# Tuning a nanobody against an antibiotic biosynthesis monooxygenase

The target is an antibiotic biosynthesis monooxygenase from Acetobacteraceae.

Target sequence: MAGELTVIAELSIPPENREKFLEMCAYDSKHSNADEPDCHSFDVMTSNEDPNLIVLVEIYRDQAAFDVHLKTPHFQKFAEAVKTLGAKENNVRFFTRTAP

Starting nanobody, numbered sequentially: QVQLVESGGGLVQAGGSLRLSCAASGRSFRSYNFGWFRQAPGKEREFVAAIHVNIGDTYYADSVKGRFTISRDNAKNTVYLQMNSLKPEDTAVYYCAALGIYSPLTPDEDDYDYWGQGTQVTVSS

Computed backbone of the complex, before any changes:
């Protein structure tokens, strides 16, 4: 828990691609949780105010664990979907978890 | 918004070397991957090289492979382009560009969202 890396990614998606993009987010979440021992959680959220604003909250043991995530086949498939579905990466931010 | 500032351009004789720098500020350096592009007078802007700064993967245009090396210093928030064995054909304005880390590395300039102002490299015969 102490020193865990939190990655918060905010993405906007064209409305016509929202459903497929959420499927790809769920795919990346499922495989990150199942296949990466040092991915502690991967949550996909939609904004209550803007249905086309998607937030990913990803928690890893450390930066090295996130670097492993970036090399996985499921991340690479997700990254291709970001491109092909026209998702815009509004920001990606890094935090150190201090609580719980 | 990430801001990108290139430096290190100049005049050099054929066969010589230069190192370009791209300093990134305003947003976390590790949130982006980076590329170098160049535009010669009267030509379309073309891809030179790209780097994934978190994992170190690189990708080069065929025309510069073996002569140019893209690298990074994550502590200085800087990407470099080491250009060796320069040819007059390498004369161009060189641009640093960035795209988000959830996007694949790509030679397609349309995929890069953030651009520097460019630095001139002139290679004399």
């Amino acid at each position: 828990m102490a020193g865990e890396l939190t990655v918060i990614a905010e993405l906007s998606i064209p409305p016509e691609n929202r459903e497929k993009f959420l499927e790809m987010c769920a795919y990346d979440s499922k495989h990150s949780n199942a296949d990466e021992p040092d991915c502690h959680s991967f949550d996909v959220m939609t904004s209550n105010e803007d249905p086309n604003l998607i937030v990913l909250v990803e928690i890893y043991r450390d930066q090295a664990a996130f670097d492993v995530h970036l090399k996985t086949p499921h991340f690479q498939k997700f990254a291709e979907a970001v491109k092909t579905l026209g998702a815009k990466e509004n920001n990606v931010r890094f935090f150190t978890r201090t609580a719980p | 918004q990430v801001q990108l500032v290139e430096s290190g351009g100049g005049l050099v004789q054929a066969g010589g070397s230069l190192r370009l720098s791209c300093a990134a500020s305003g947003r976390s350096f590790r949130s982006y991957n980076f590329g170098w592009f160049r535009q010669a007078p009267g030509k379309e802007r073309e891809f030179v090289a790209a780097i994934h700064v978190n994992i170190g993967d690189t990708y080069y245009a065929d025309s510069v492979k073996g002569r140019f090396t893209i690298s990074r210093d994550n502590a200085k928030n800087t990407v470099y382009l080491q250009m060796n064995s320069l040819k007059p054909e390498d004369t161009a304005v060189y641009y640093c560009a960035a795209l988000g880390i959830y996007s694949p590395l790509t030679p397609d300039e349309d995929d890069y969202d953030y651009w520097g102002q460019g630095t001139q490299v002139t290679v004399s015969s």

Every structure and outcome here is a prediction from a modeled interface, not a measurement.

## 1. Ser28Pro/Ser103Arg

The nanobody's Ser28, in CDR1, grazes target Phe94, while Ser103, in CDR3, hydrogen-bonds to target Glu89 through both side chain and backbone.

The pair is predicted to be helpful and becomes the baseline. Pro28 rests against target Arg93 and Phe94, and Arg103 gives up the Glu89 bonds to lie along Val82 and Lys83 on a target helix. The added packing may outweigh the lost bonds, though either substitution could be responsible.

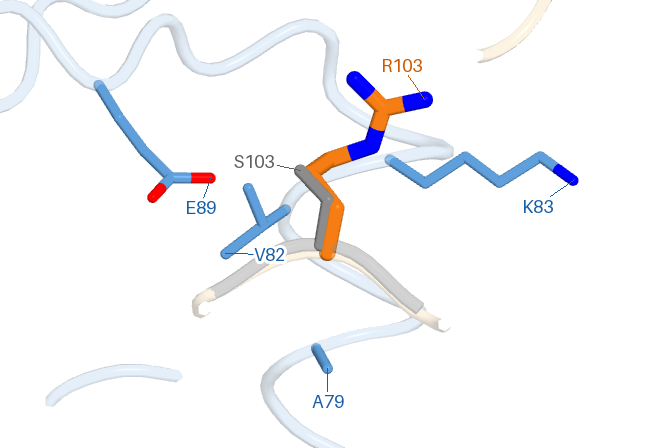
Ser103Arg near Ala79, Val82, Lys83 and Glu89, with the old side chain gray, the new one orange and target residues blue. Only one of the repeated predictions is pictured each time, with dashes for its possible hydrogen bonds; a bond that most other predictions lack is treated as absent in the text.

## 2. Ile101Val/Pro104Leu

In CDR3, Ile101 touches target Phe66 and bonds to Glu89 through its backbone. Pro104 sits against target Ala79 and Lys83.

This variant is predicted to be helpful, so both substitutions carry forward. Val101 keeps the backbone bond and now meets target Leu70 and Val92, while Leu104 covers Gln76 and Ala79. Both aliphatic side chains plausibly fit the helical face well, even though Arg103 now holds its positive charge near target Lys83.

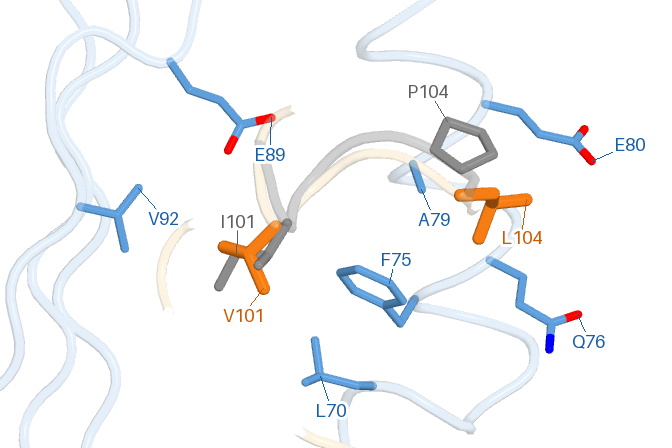
Ile101Val/Pro104Leu with target Leu70, Gln76, Ala79, Glu89 and Val92.

## 3. Arg30Lys/Gly100Ala

Arg30, in CDR1, hydrogen-bonds to target Gln63 and leans on Phe94. Gly100, in CDR3, only brushes target Glu89.

These modest changes are predicted to be very harmful, and the baseline stands. Lys30 reproduces arginine's contacts, but Ala100 presses on Glu89 and neighboring Val101 loses its backbone bond to that residue. This suggests that even a methyl group at position 100 disturbs the loop.

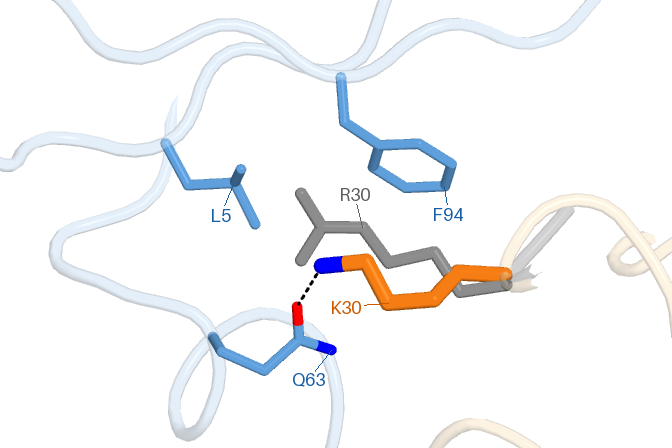
Arg30Lys beside target Leu5, Gln63 and Phe94.

## 4. Ser31Ala/His52Arg

Ser31, in CDR1, contacts Val92 and Phe94 on a target strand. His52, in CDR2, hardly reaches target Leu70.

The combination is predicted to be helpful and forms the new baseline. Ala31 keeps only the Val92 contact, which Val101 loses, and the longer Arg52 hydrogen-bonds to the backbone of Leu70. That bond may contribute, as may placing a small nonpolar group against valine, but the two effects cannot be separated.

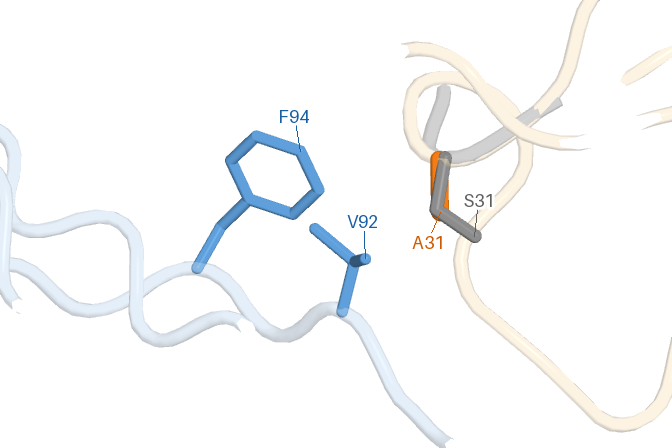
Ser31Ala next to target Val92 and Phe94.

## 5. Arg52Ser/Arg103Thr

Two nanobody arginines are replaced: Arg52, bonded to the backbone of target Leu70, and Arg103, lying along target Val82 and Lys83.

Losing both is predicted to be strongly harmful. Ser52 makes no lasting contact. Thr103 bonds to target Glu89 much as the original serine did, but leaves the helix. Those recovered hydrogen bonds apparently cannot make up for the reach of the longer side chains.

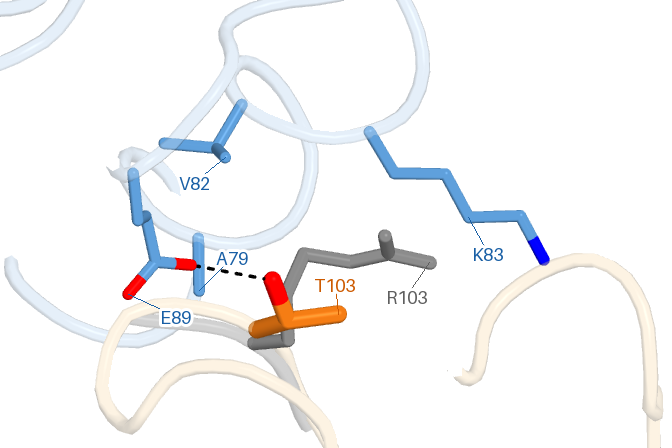
Arg103Thr among target Ala79, Val82, Lys83 and Glu89.

## 6. Arg30Val/Val101His

The baseline's Arg30 links target Gln63 and Phe94. Its Val101 touches target Leu70 and makes the backbone bond to Glu89.

Here the substitutions are predicted to be very harmful. Val30 retains Phe94 but cannot bond to Gln63, and nanobody Asn54 loses its Gln63 bond too. His101 adds contact with target Phe66, yet a polar ring may suit this hydrophobic patch poorly. Next door, Tyr102 shifts, gaining target Val82 and losing its packing against Glu58.

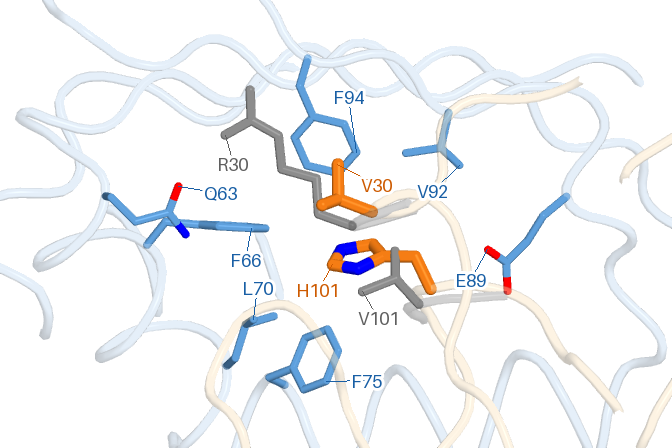
Arg30Val/Val101His with target Gln63, Phe66, Leu70, Glu89 and Phe94.

## 7. Asn54Tyr/Val101His

Asn54, in CDR2, hydrogen-bonds to target Gln63 and touches Leu70. Its replacement is paired with histidine in place of Val101, another Leu70 contact.

This pairing is also predicted to be severely harmful. Tyr54 spreads over target Gln63, Phe66 and Phe94, but both nanobody hydrogen bonds to Gln63 disappear. Tyr102 shifts as in variant 6. Histidine is the shared suspect, although the lost Gln63 bonds could also explain both results.

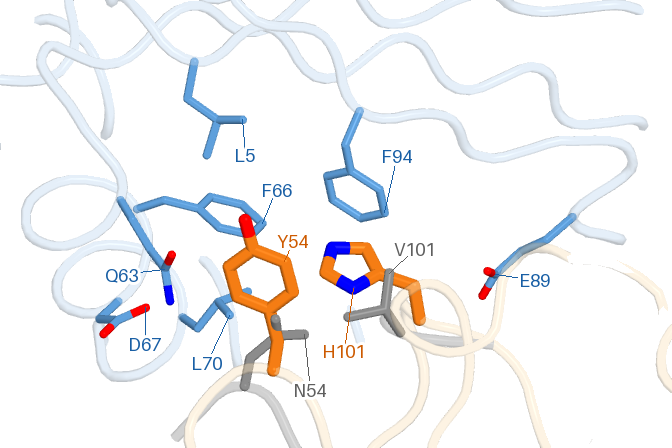
Asn54Tyr/Val101His with target Gln63, Phe66, Leu70, Glu89 and Phe94.

## 8. Ala31Leu/Leu104Ile

Ala31 sits on target Val92, and Leu104 covers Gln76 and Ala79 on the target helix.

Although both positions stay hydrophobic, the change is predicted to be very harmful. Ile104, which branches closer to the backbone, only skims the helix. Leu31 reaches target Phe94, while Pro28 loses that contact and Arg30 loses its bond to Gln63. Crowding in CDR1 and a looser fit in CDR3 are both plausible causes.

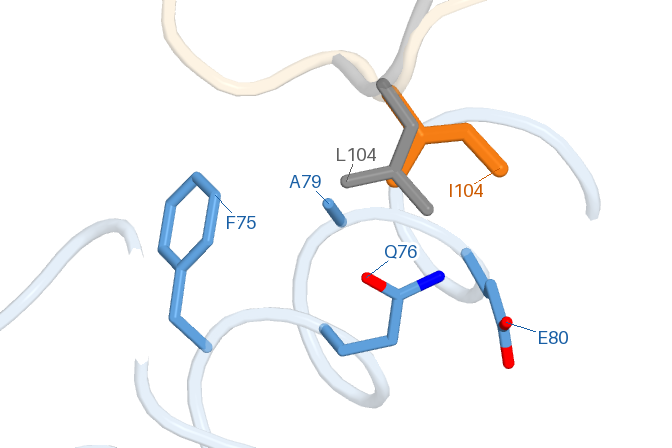
Leu104Ile facing target Phe75, Gln76, Ala79 and Glu80.

## 9. Gly100Tyr/Asp111Trp

Gly100 makes only glancing contact with target Glu89, and Asp111, later in CDR3, forms a salt bridge with target Lys83.

The two aromatics are predicted to be highly harmful. Tyr100 contacts target Glu89, Asn91 and Val92 and bonds to the Asn90 backbone, but Val101 and Tyr102 both lose their backbone bonds to Glu89. Trp111 touches Lys83 without pairing with its charge. Despite a new salt bridge from Arg103 to Glu89, the loop seems to be worse anchored.

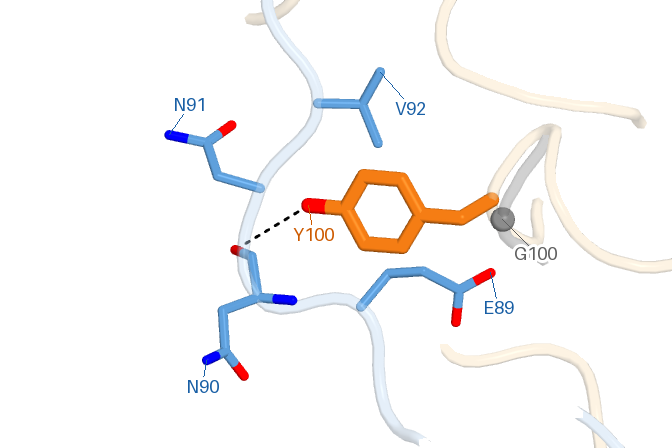
Gly100Tyr against target Glu89, Asn90, Asn91 and Val92.

## 10. Ile55Asn/Gly100Tyr

Ile55, in CDR2, spans target Asp67, Leu70 and Lys71. It changes together with Gly100, at the edge of target Glu89.

The result is again predicted to be very harmful. Asn55 keeps only Lys71, as might be expected when a polar amide replaces a hydrophobic group. Tyr100 bonds to the Glu89 backbone, but Val101 once more loses its own bond to Glu89, and Arg30 and Arg52 lose their hydrogen bonds. Both loops probably suffer.

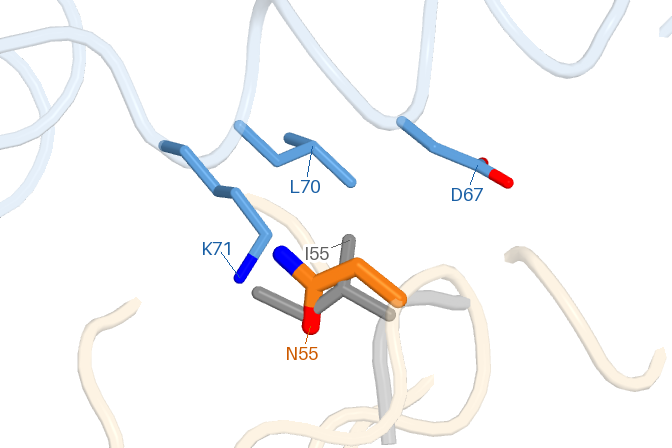
Ile55Asn beside target Asp67, Leu70 and Lys71.

## 11. Val101Tyr/Tyr102Ser

Val101 touches target Leu70. Its neighbor Tyr102 reaches between the target's helices and strands, contacting Ala9, Leu56, Phe75, Phe78 and Val92, with hydrogen bonds to Glu58 and Glu89.

Moving the tyrosine back one position is predicted to be strongly harmful. Ser102 keeps only Phe75 and Glu89. Tyr101 touches target Phe66, Leu70, Phe75 and Val92 but lacks the backbone bond to Glu89. A ring at 101 seemingly cannot compensate for emptying the pocket.

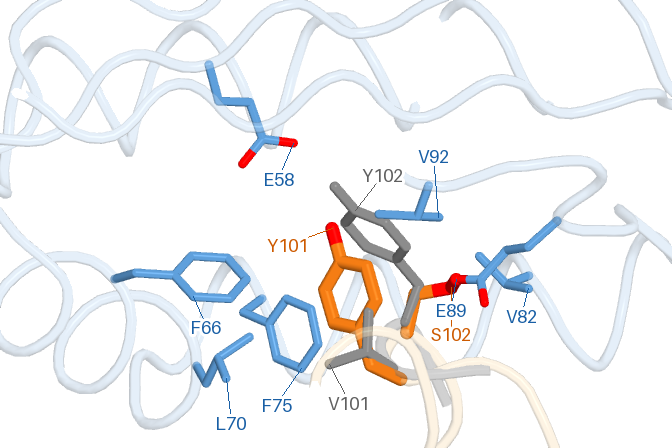
Val101Tyr/Tyr102Ser with target Glu58, Phe66, Leu70, Phe75, Glu89 and Val92.

## 12. Ala31Asn/Tyr102Asn

Asparagine replaces both Ala31, on target Val92, and Tyr102, in the largely hydrophobic pocket containing target Glu58.

This, too, is predicted to be very harmful. Asn31 adds a bond to the Val92 backbone, and Asn102 bonds to Glu89 and touches Phe78, but it no longer reaches Ala9, Leu56 or Glu58. Like serine, asparagine is probably too short and polar to fill the space.

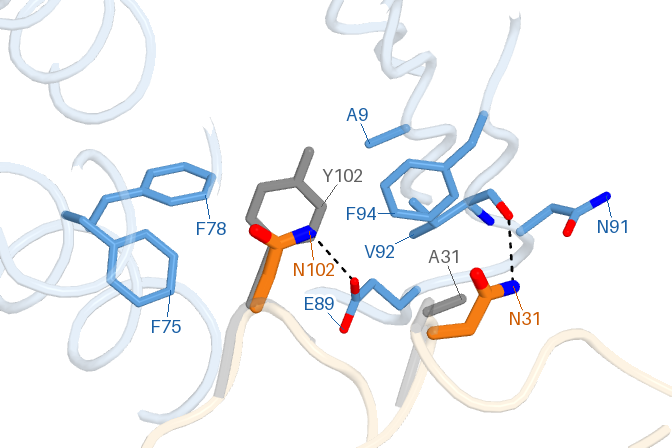
Ala31Asn/Tyr102Asn with target Ala9, Phe75, Phe78, Glu89 and Val92.

## 13. Pro28Tyr/Val101Ile

Pro28 rests on target Phe94, and Val101, against target Leu70, returns to its starting identity.

The exchange is predicted to be harmless but brings no gain, so the baseline stays. Tyr28 keeps Phe94, while Ile101 holds the Glu89 backbone bond and adds target Phe66 and Val92. Either aliphatic residue seems acceptable at 101. Arg30 loses its Gln63 bond here, so that bond alone may not be decisive.

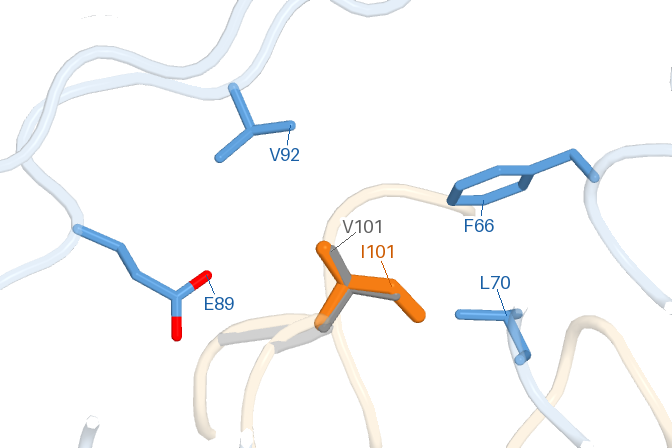
Val101Ile among target Phe66, Leu70, Glu89 and Val92.

## 14. Asn54Asp/Arg103Tyr

Asn54 bonds to target Gln63 and touches Leu70, while Arg103 runs alongside target Val82 and Lys83.

Together the substitutions are predicted to be severely harmful. Asp54 loses the Gln63 bond and puts a negative charge near target Asp67. Tyr103 keeps the helix contacts, touches Glu89 and bonds to the backbone of target Ala87. Repulsion at position 54 is the more evident explanation, though tyrosine is not cleared.

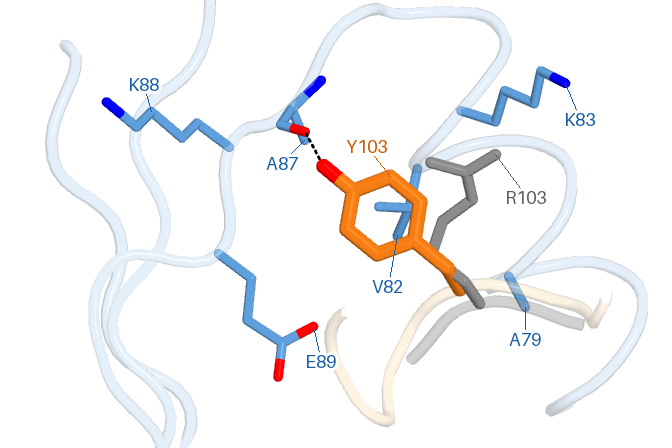
Arg103Tyr with target Val82, Lys83, Ala87 and Glu89.

## 15. Arg52Asn/Asp57Glu

In CDR2, Arg52 bonds to the backbone of target Leu70, and Asp57 has no persistent target contact.

This variant is predicted to be harmless, ranking about level with the baseline without replacing it. Asn52 just grazes Leu70, and Glu57 stays clear of the target. The Arg52 bond therefore looks dispensable, which shifts suspicion in variant 5 toward position 103.

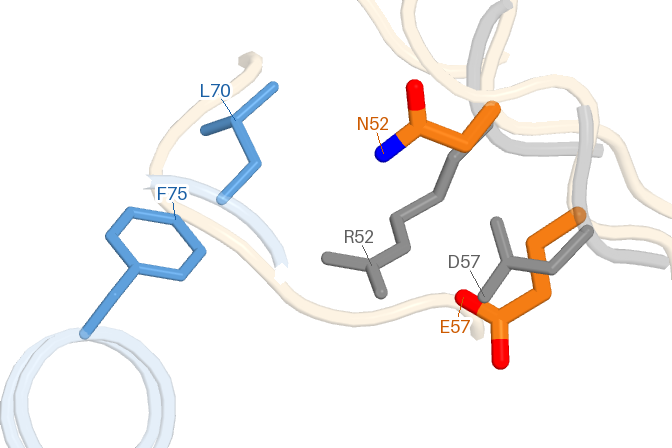
Arg52Asn/Asp57Glu near target Leu70 and Phe75.

## 16. Gly100His/Arg103Glu

Gly100 lies just at target Glu89, and Arg103 packs along target Val82 and Lys83 despite sharing the lysine's charge.

The pair is predicted to be harmful. Glu103 forms no salt bridge with Lys83 and scarcely touches the helix. His100 bonds to the Glu89 backbone, but Val101 loses its bond to Glu89, as it does with every replacement of Gly100. Lost packing and a disturbed loop may both contribute.

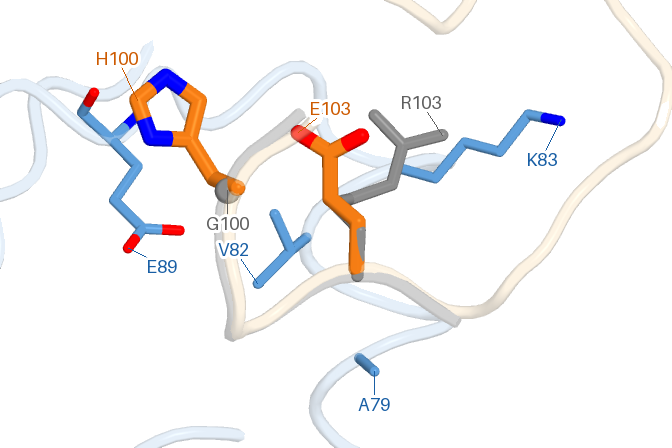
Gly100His/Arg103Glu with target Ala79, Val82, Lys83 and Glu89.

## 17. Pro28Gly/Arg30Ser

Pro28 and Arg30 both touch target Phe94, and Arg30 also bonds to Gln63.

Trimming them is predicted to be harmful. Gly28 loses steady contact, Ser30 keeps only Phe94, and Asn54 also lets go of Gln63. A smaller contact surface and a more flexible CDR1 are likely reasons.

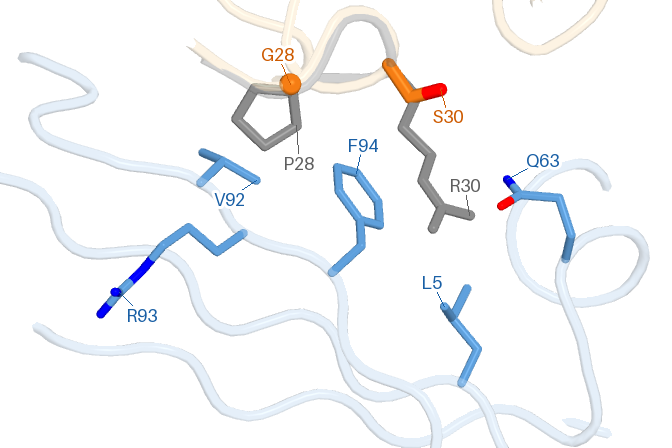
Pro28Gly/Arg30Ser with target Gln63, Val92, Arg93 and Phe94.

## What this target wants from a binder

The best design is variant 4, carrying Ser28Pro/Ser31Ala/His52Arg/Ile101Val/Ser103Arg/Pro104Leu. It is predicted to be far better than the starting nanobody, with a confidently modeled interface.

Final sequence: QVQLVESGGGLVQAGGSLRLSCAASGRPFRAYNFGWFRQAPGKEREFVAAIRVNIGDTYYADSVKGRFTISRDNAKNTVYLQMNSLKPEDTAVYYCAALGVYRLLTPDEDDYDYWGQGTQVTVSS

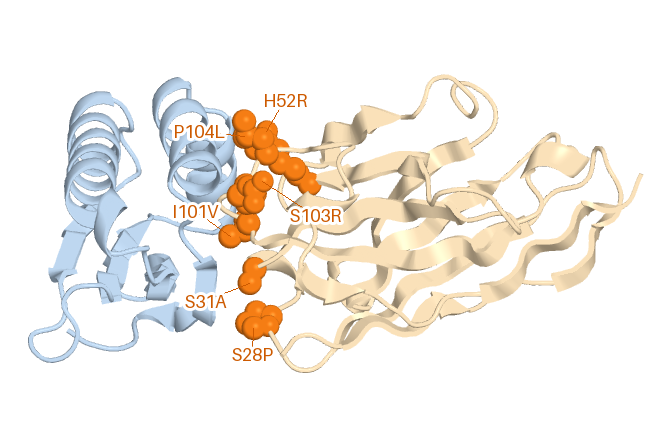
The final complex, with the target pale blue, the nanobody pale orange and side chains that differ from the start shown as orange spheres.

Because every variant changes two residues, lessons about single positions are inferences. The predictions favor an interface centered on CDR3, with Tyr102 filling the hydrophobic pocket and bonding to target Glu58. Glycine at 100 and valine or isoleucine at 101 preserve the backbone bonds to target Glu89. Along the target helix, they favor the long Arg103, leucine at 104 and Asp111 paired with Lys83.

In CDR1 and CDR2, the models prefer proline or tyrosine at 28 against target Phe94, a small Ala31 on Val92, Arg30 and neutral Asn54 near Gln63, and hydrophobic Ile55 by Leu70. Position 52 accepts arginine or asparagine.

The predictions argue against any side chain at 100, rings at 101, small polar residues at 102 and negative charge near target Asp67. Extra contacts tend not to pay when they displace the bonds that anchor CDR3.